# A helical minibinder against a Bacteroidota sorting-domain protein

The target was a Bacteroidota protein containing a secretion system C-terminal sorting domain, and the sequence used may represent just one domain. Its site was a patch of hydrophobic strand residues bordered by polar residues and loops.

Target sequence: MKNEVSDEVSVEVSINDQQVNNLDISLNIIESDMVSLTITDALYGTTMITRLFFMGKGINRIIIDMSSLDSPEYFLLLTSGNGDILYNRQFVN

Starting binder, 87 residues: SFSAAELALMAIFKLIAHYFRKKGLTSKEILEYFEKHPEEVKEVLKEEAKKTSDENLRNLLSNDSTNFPEFFAFLKKKAGKYFKLLE

In silico complex, binder last:
């Protein structure tokens, strides 16, 4: 089965919910590109974290410290250099 | 409209143009500089980014996990587009 991404990009998201509130994101990048990360509070729609990365081909890992954030739910949005959505999912903190 | 990445690339090329054109380099000479002196370009960008209010751009350019040779190859590929936009 093809998962939720095209043959060119895959995204795996895992959340460490045992200790420090870290969001641990793995991306398999087929062609080097810029990637934008946005974390939005799901309740109020407020953008809480914005990050910008350059990612080379292969597995790239992002760890985001969520410990200062106090919302029960968030949206994680990852977009490519052209603005195409790579990942867009809600998660519970 | 421009994506967040496109806006950041425009900002990066503005920093590059500001720094190197003040030193008298043409766009062609700047691209040659990328190939010959990637670590110097990296340090220039990191230092110039500290002067900006754009925290995401500073974080992007200061990220030690970034493969900067590959990033500069990417920037070189994009340079024609963005130098034209800045003219």
């Amino acid at each position: 089965m093809k998962n939720e991404v095209s043959d060119e990009v895959s995204v795996e998201v895992s959340i460490n919910d045992q200790q420090v509130n870290n969001l641990d994101i793995s991306l398999n990048i087929i062609e080097s590109d810029m990637v934008s990360l946005t974390i939005t509070d799901a309740l109020y729609g407020t953008t809480m974290i914005t990050r910008l990365f350059f990612m080379g081909k292969g597995i790239n890992r992002i760890i985001i410290d969520m410990s200062s954030l106090d919302s029960p739910e968030y949206f994680l949005l990852l977009t490519s250099g052209n603005g195409d959505i790579l990942y867009n999912r809600q998660f519970v903190n | 409209s421009f994506s967040a990445a496109e806006l950041a690339l425009m900002a990066i090329f503005k920093l590059i143009a500001h720094y190197f054109r003040k030193k008298g380099l043409t766009s062609k000479e700047i691209l040659e500089y990328f190939e010959k002196h990637p670590e110097e370009v990296k340090e220039v960008l990191k230092e110039e980014a500290k002067k900006t209010s754009d925290e995401n751009l500073r974080n992007l350019l200061s990220n030690d996990s970034t493969n900067f040779p590959e990033f500069f190859a990417f920037l070189k590929k994009k340079a024609g587009k963005y130098f034209k936009l800045l003219e």

All structures and binding effects were computed from a model of the interface, and none was measured.

In the starting design, binder F71 and F74 on helix 5 lay against target F54, with F74 also covering S32, D33 and M34. Binder E70 hydrogen-bonded to target S32 and the K57 backbone. From helix 4, L60 touched target M34, L52 and F53, while N56 met T50. Near the binder's N-terminus, A5 rested on target M34 and G81, and S3 hydrogen-bonded to the G81 backbone. Each candidate was made from the running best, initially this design, and compared with it. Mutations always refer to the binder.

## Helix 5 and target F54

With E70N/F71I, predicted binding was sharply reduced. The model could not place the binder reliably, so the new contacts were unknown. Asparagine is shorter than glutamate and may not have reached target S32 and K57, while isoleucine offered no ring to F54. Either change could have been responsible.

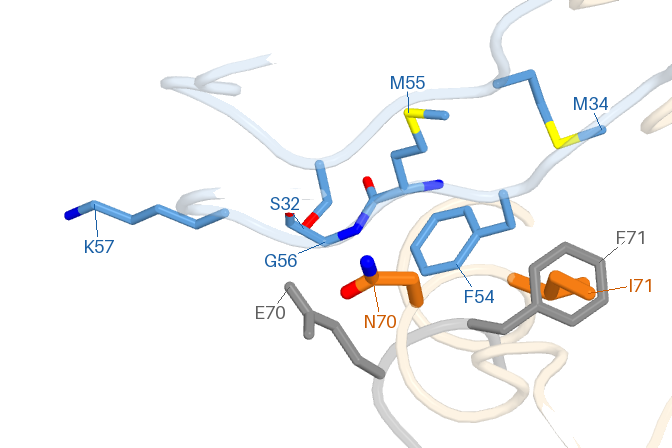
E70N/F71I overlaid on the earlier pose near target S32, F54 and K57, with old side chains gray, new ones orange and target residues blue. Dashes in these pictures mark polar contacts in a single prediction; the description keeps to bonds found in a majority of the models.

F71Y came out far behind in the prediction. Tyrosine still lay against target F54, and binder L9 and E70 gained packing with M34 and S32, respectively. The contacts did not explain the loss, though the added hydroxyl may have been poorly accommodated in hydrophobic surroundings.

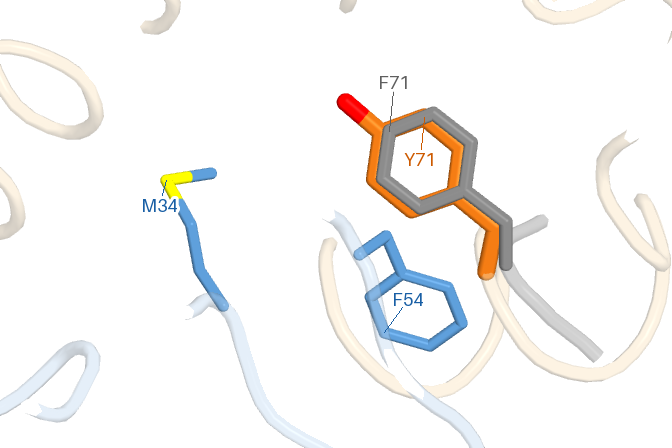
F71Y beside target M34 and F54.

For A4I/F71L, the modelled interface deteriorated. On helix 1, isoleucine pressed against target S36, which alanine had only grazed, and leucine kept the contact with F54. A branched side chain may have matched that ring less well than phenylalanine, but this pair did not separate the two effects.

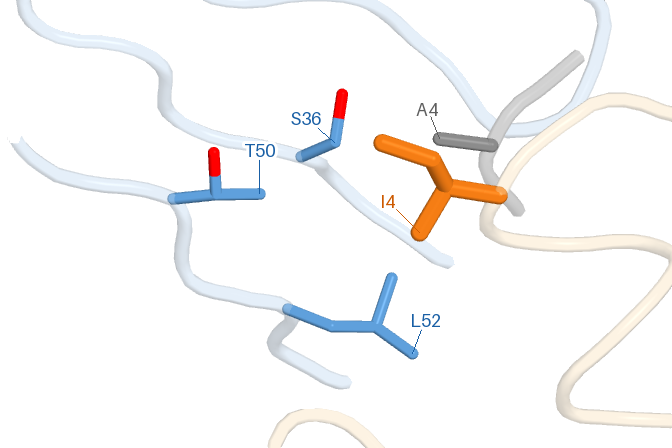
A4I with target S36, T50 and L52.

## Helices 4 and 5 along the strands

N56Q/F71K gave much weaker predicted binding. No dependable pose emerged. Glutamine lengthened the amide side chain that had touched target T50, and lysine put a charge where a ring had met F54. Burying that charge would probably be costly, although its share of the loss was unknown.

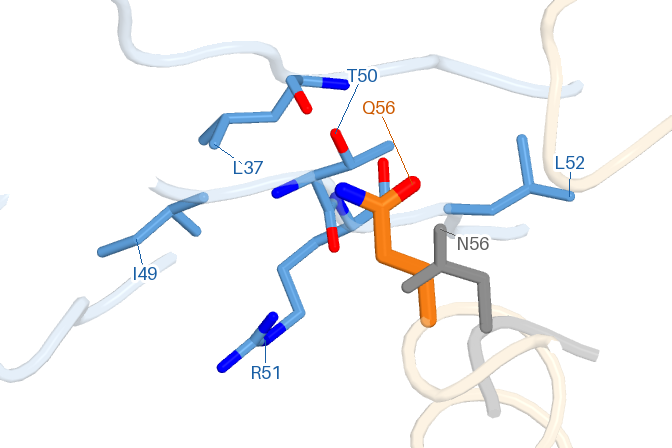
N56Q laid onto the earlier pose near target T50, R51 and L52.

Predicted binding also fell steeply with L60D/F71V. The binder's position became uncertain. Aspartate brought a carboxylate to the nonpolar patch of target M34, L52 and F53, and valine offered F54 much less surface. Both changes plausibly undermined hydrophobic packing.

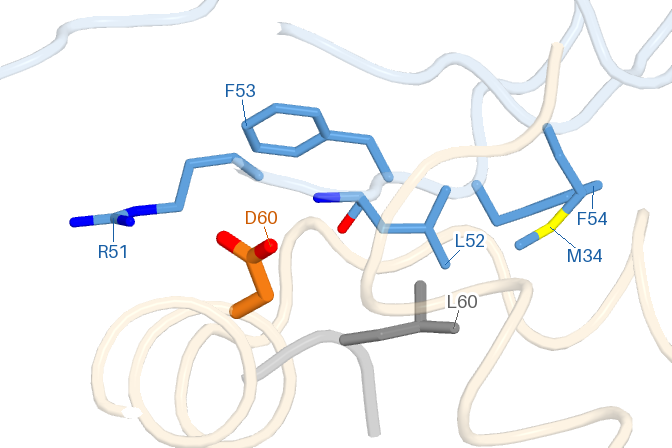
L60D on the earlier pose, with target M34, L52 and F53.

The N56E/E70M candidate finished well behind in the prediction. It too lacked a trustworthy pose. Glutamate added charge beside target T50, while methionine could not reproduce the carboxylate's hydrogen bonds to S32 and K57. Keeping both helix 5 phenylalanines was evidently not enough.

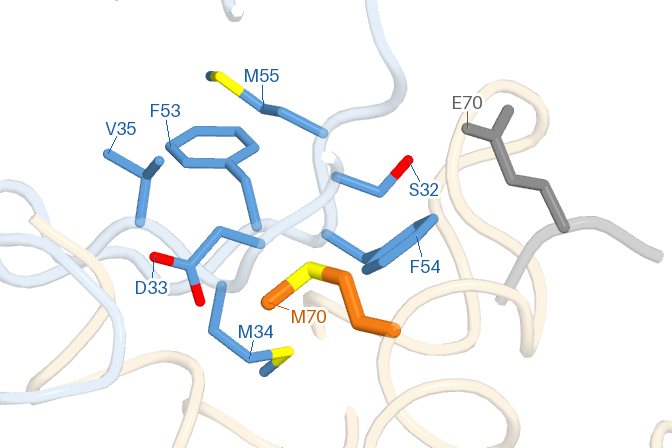
E70M superimposed on the earlier pose near target S32, F54 and M55.

## Helix 1 and the polar border of helix 5

S3L/A5L reduced predicted binding. Leucine at position 3 lost the hydrogen bond to the target G81 backbone and found no lasting contact. Leucine at position 5 kept M34 and reached V35, S36 and L52, but left G81. The wider hydrophobic contact apparently did not compensate for the loss of the close approach to that loop.

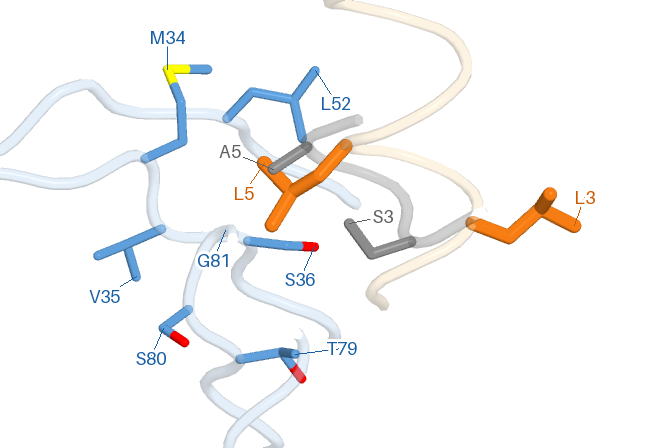
S3L/A5L with target M34, V35, S36, L52 and G81.

With N63T/F71D, the modelled interface deteriorated severely. The model settled on no clear binding arrangement. Binder N63, in a loop, had only brushed target F53, so a carboxylate facing F54 seemed the likelier cause, though it was not tested alone.

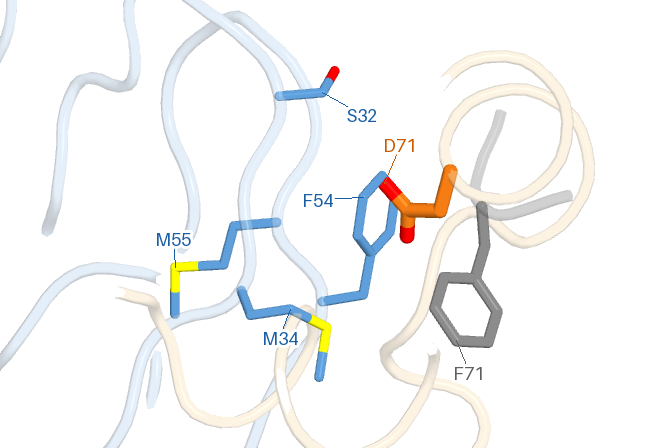
F71D placed on the earlier pose beside target M34 and F54.

Predicted binding was far weaker for E70V/F74L. Its placement was too uncertain to read contacts from. Valine had no side-chain group to hydrogen-bond with target S32 or K57, and leucine replaced the broad ring that had covered S32, D33, M34 and F54.

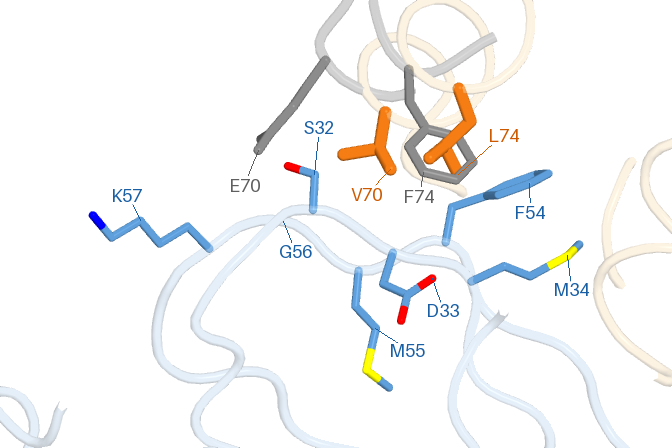
E70V/F74L with target S32, D33, M34, F54 and K57.

A8M left predicted binding essentially unchanged. Methionine extended from helix 1 onto target L52, which alanine had hardly reached, and binder L9 picked up M34. However, binder L60 lost its contact with L52, suggesting that packing had been redistributed with no net gain. The mutation was not kept.

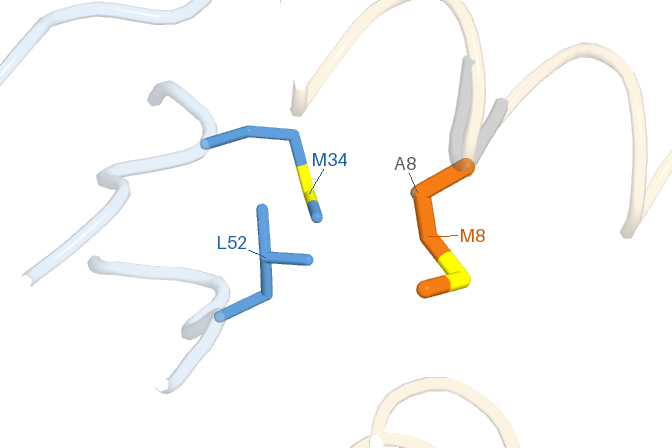
A8M next to target M34 and L52.

E6M/F74Y came out about level in the prediction. Position 6 remained marginal, brushing only target G81 instead of G81 and N82. Tyrosine retained packing on D33, M34 and F54 and added a hydrogen bond to D33. It lost packing on S32, which binder E70 took up. An acidic partner may explain why a hydroxyl seemed tolerable here, unlike at position 71. Neither mutation was carried forward.

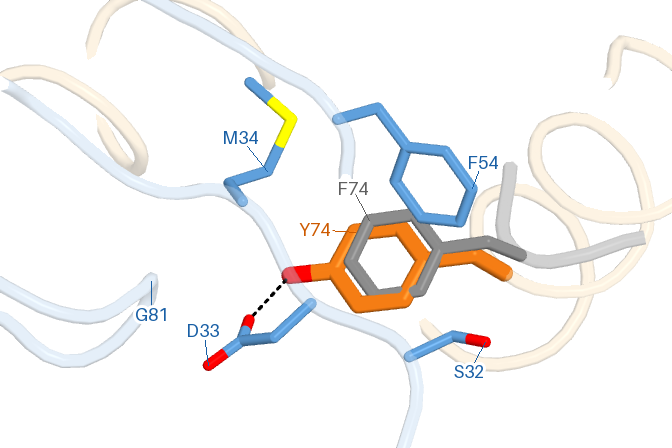
F74Y among target S32, D33, M34 and F54.

A4G weakened predicted binding. The faint contact with target S36 disappeared, although binder L9 gained one with M34. So small a contact hardly explained the result, and glycine's flexibility may have destabilized the start of helix 1.

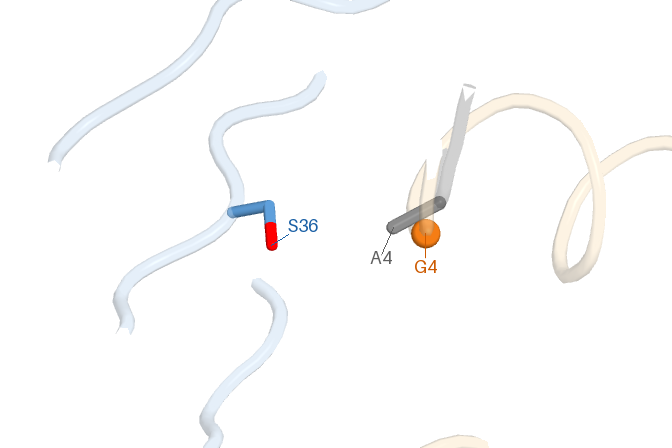
A4G near target S36.

For A5L/E70K, predicted binding dropped greatly. No reliable pose was found. Leucine added bulk by target M34 and G81, and lysine reversed the charge of the residue that had bonded to S32 and K57. A5L had appeared in a milder loss alongside S3L, which cast suspicion on E70K without isolating it.

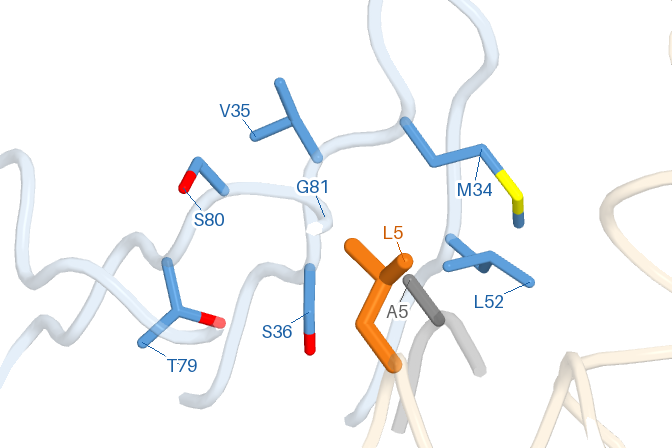
A5L with target M34, S36, L52 and G81.

F74L alone put the candidate far behind in the prediction. The model could no longer dock the binder with confidence. Leucine preserved hydrophobicity but probably could not span target S32, D33, M34 and F54 as a flat ring did. This mutation could by itself have accounted for the E70V/F74L result.

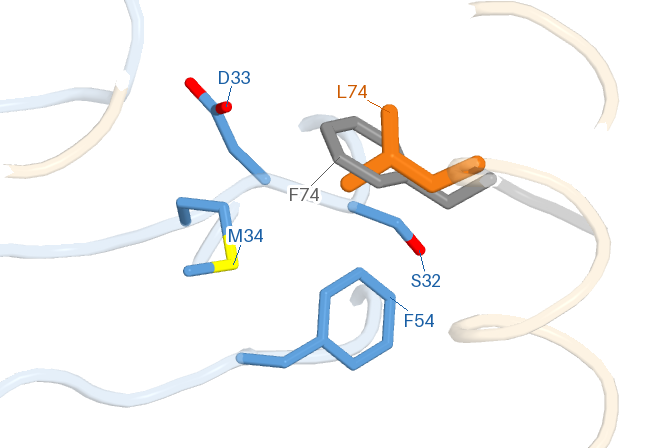
F74L facing target S32, D33, M34 and F54.

The modelled interface deteriorated heavily with F74K as well. Again the pose was unresolved. Lysine might in principle have paired with target E31 or D33, but no benefit appeared. Together with the leucine and tyrosine results, this suggested that position 74 needed an aromatic ring.

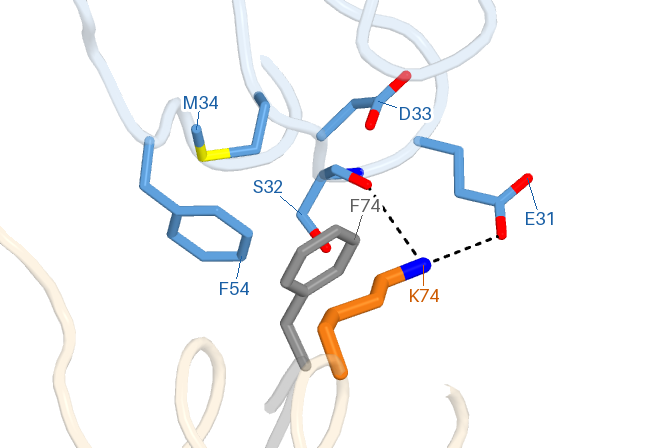
F74K near target E31, D33, M34 and F54.

## Helix 2 and the strand-facing side chains

Y33A improved predicted binding and became the running best. Neither tyrosine nor alanine at this helix 2 position made a steady contact with the target. Elsewhere, binder N56 gained packing on target L52, and binder K77 formed a salt bridge with E31. The effect was presumably indirect, with removal of the bulky ring letting the helices settle differently.

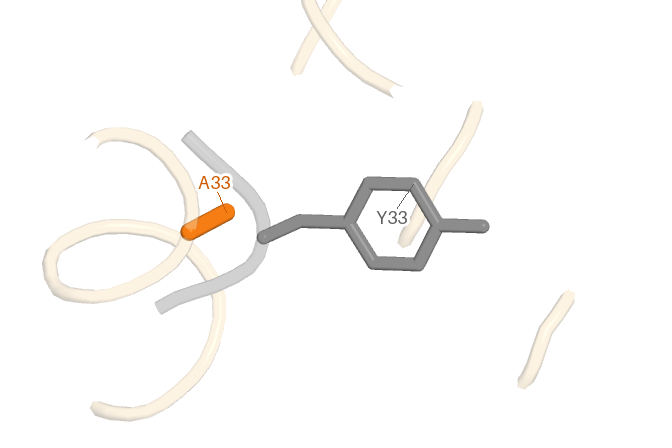
Y33A, with no target residue close enough to be drawn.

On the Y33A background, F71L gave weaker predicted binding. Leucine still touched target F54, so the loss probably reflected poorer fit against the ring. This also suggested that F71L had contributed to the A4I/F71L result.

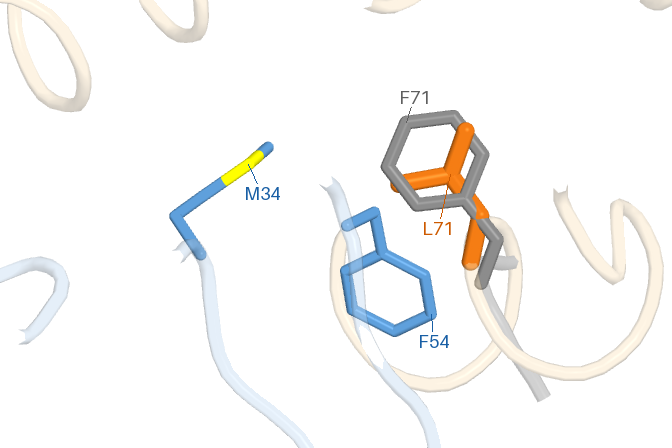
F71L beside target M34 and F54.

S3T/L60V came out ahead in the prediction, and both mutations joined Y33A in the running best. Serine 3 had been only skimming target G81 in the Y33A design, and threonine restored the hydrogen bond to its backbone. Valine kept M34, L52 and F53 but gave up the F54 contact that leucine had made on that background. Binder E70 also stopped packing on F54. A better-positioned hydroxyl or a more compact fit on the strands could each have helped, and the pair did not distinguish them.

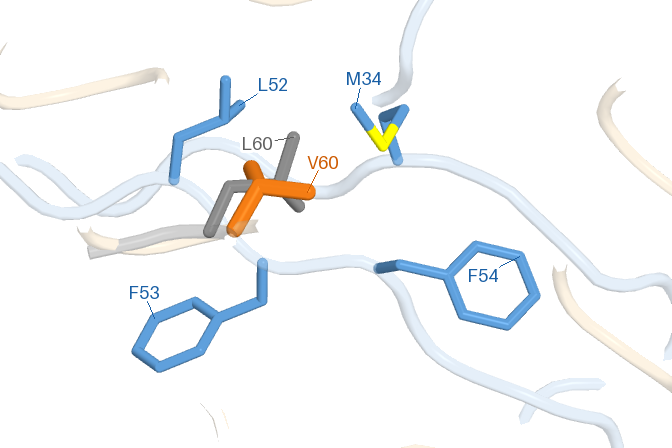
L60V with target M34, L52, F53 and F54.

## The overall interface

The best design was S3T/Y33A/L60V, which had a confidently modelled interface and stronger predicted binding than the start.

Final sequence: SFTAAELALMAIFKLIAHYFRKKGLTSKEILEAFEKHPEEVKEVLKEEAKKTSDENLRNVLSNDSTNFPEFFAFLKKKAGKYFKLLE

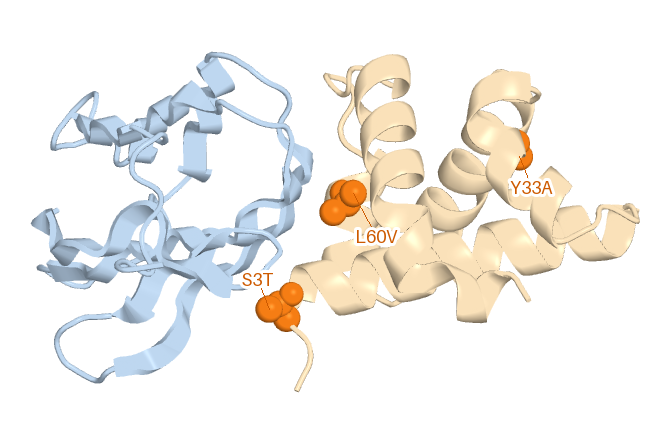
The whole final complex, with the target pale blue, the binder pale orange and side chains that differ from the start as orange spheres.

The predictions favored a hydrophobic center over target M34, L52, F53 and F54, carried by binder positions 60, 71 and 74. Position 71 did best as phenylalanine, since even tyrosine and leucine fell behind. Position 74 favored phenylalanine or, on the evidence of one paired candidate, tyrosine. Position 60 accommodated leucine or valine. Every candidate that put a charge at one of these positions fared much worse, though only F74K was tested alone.

Around that center, the predictions favored short polar contacts and modest side chains: a hydroxyl at binder position 3 for the target G81 backbone, alanines at 4 and 5, and glutamate at 70 for S32 and the K57 backbone. Support for E70 came only from paired mutations. Binder L9 on target M34, N56 on L52 and K77 opposite E31 completed the interface, and alanine was preferred to tyrosine at the noncontacting binder position 33. The changes to avoid were loss of either helix 5 ring, charge in the hydrophobic center and glycine at position 4, while extra bulk on helix 1 brought no predicted gain.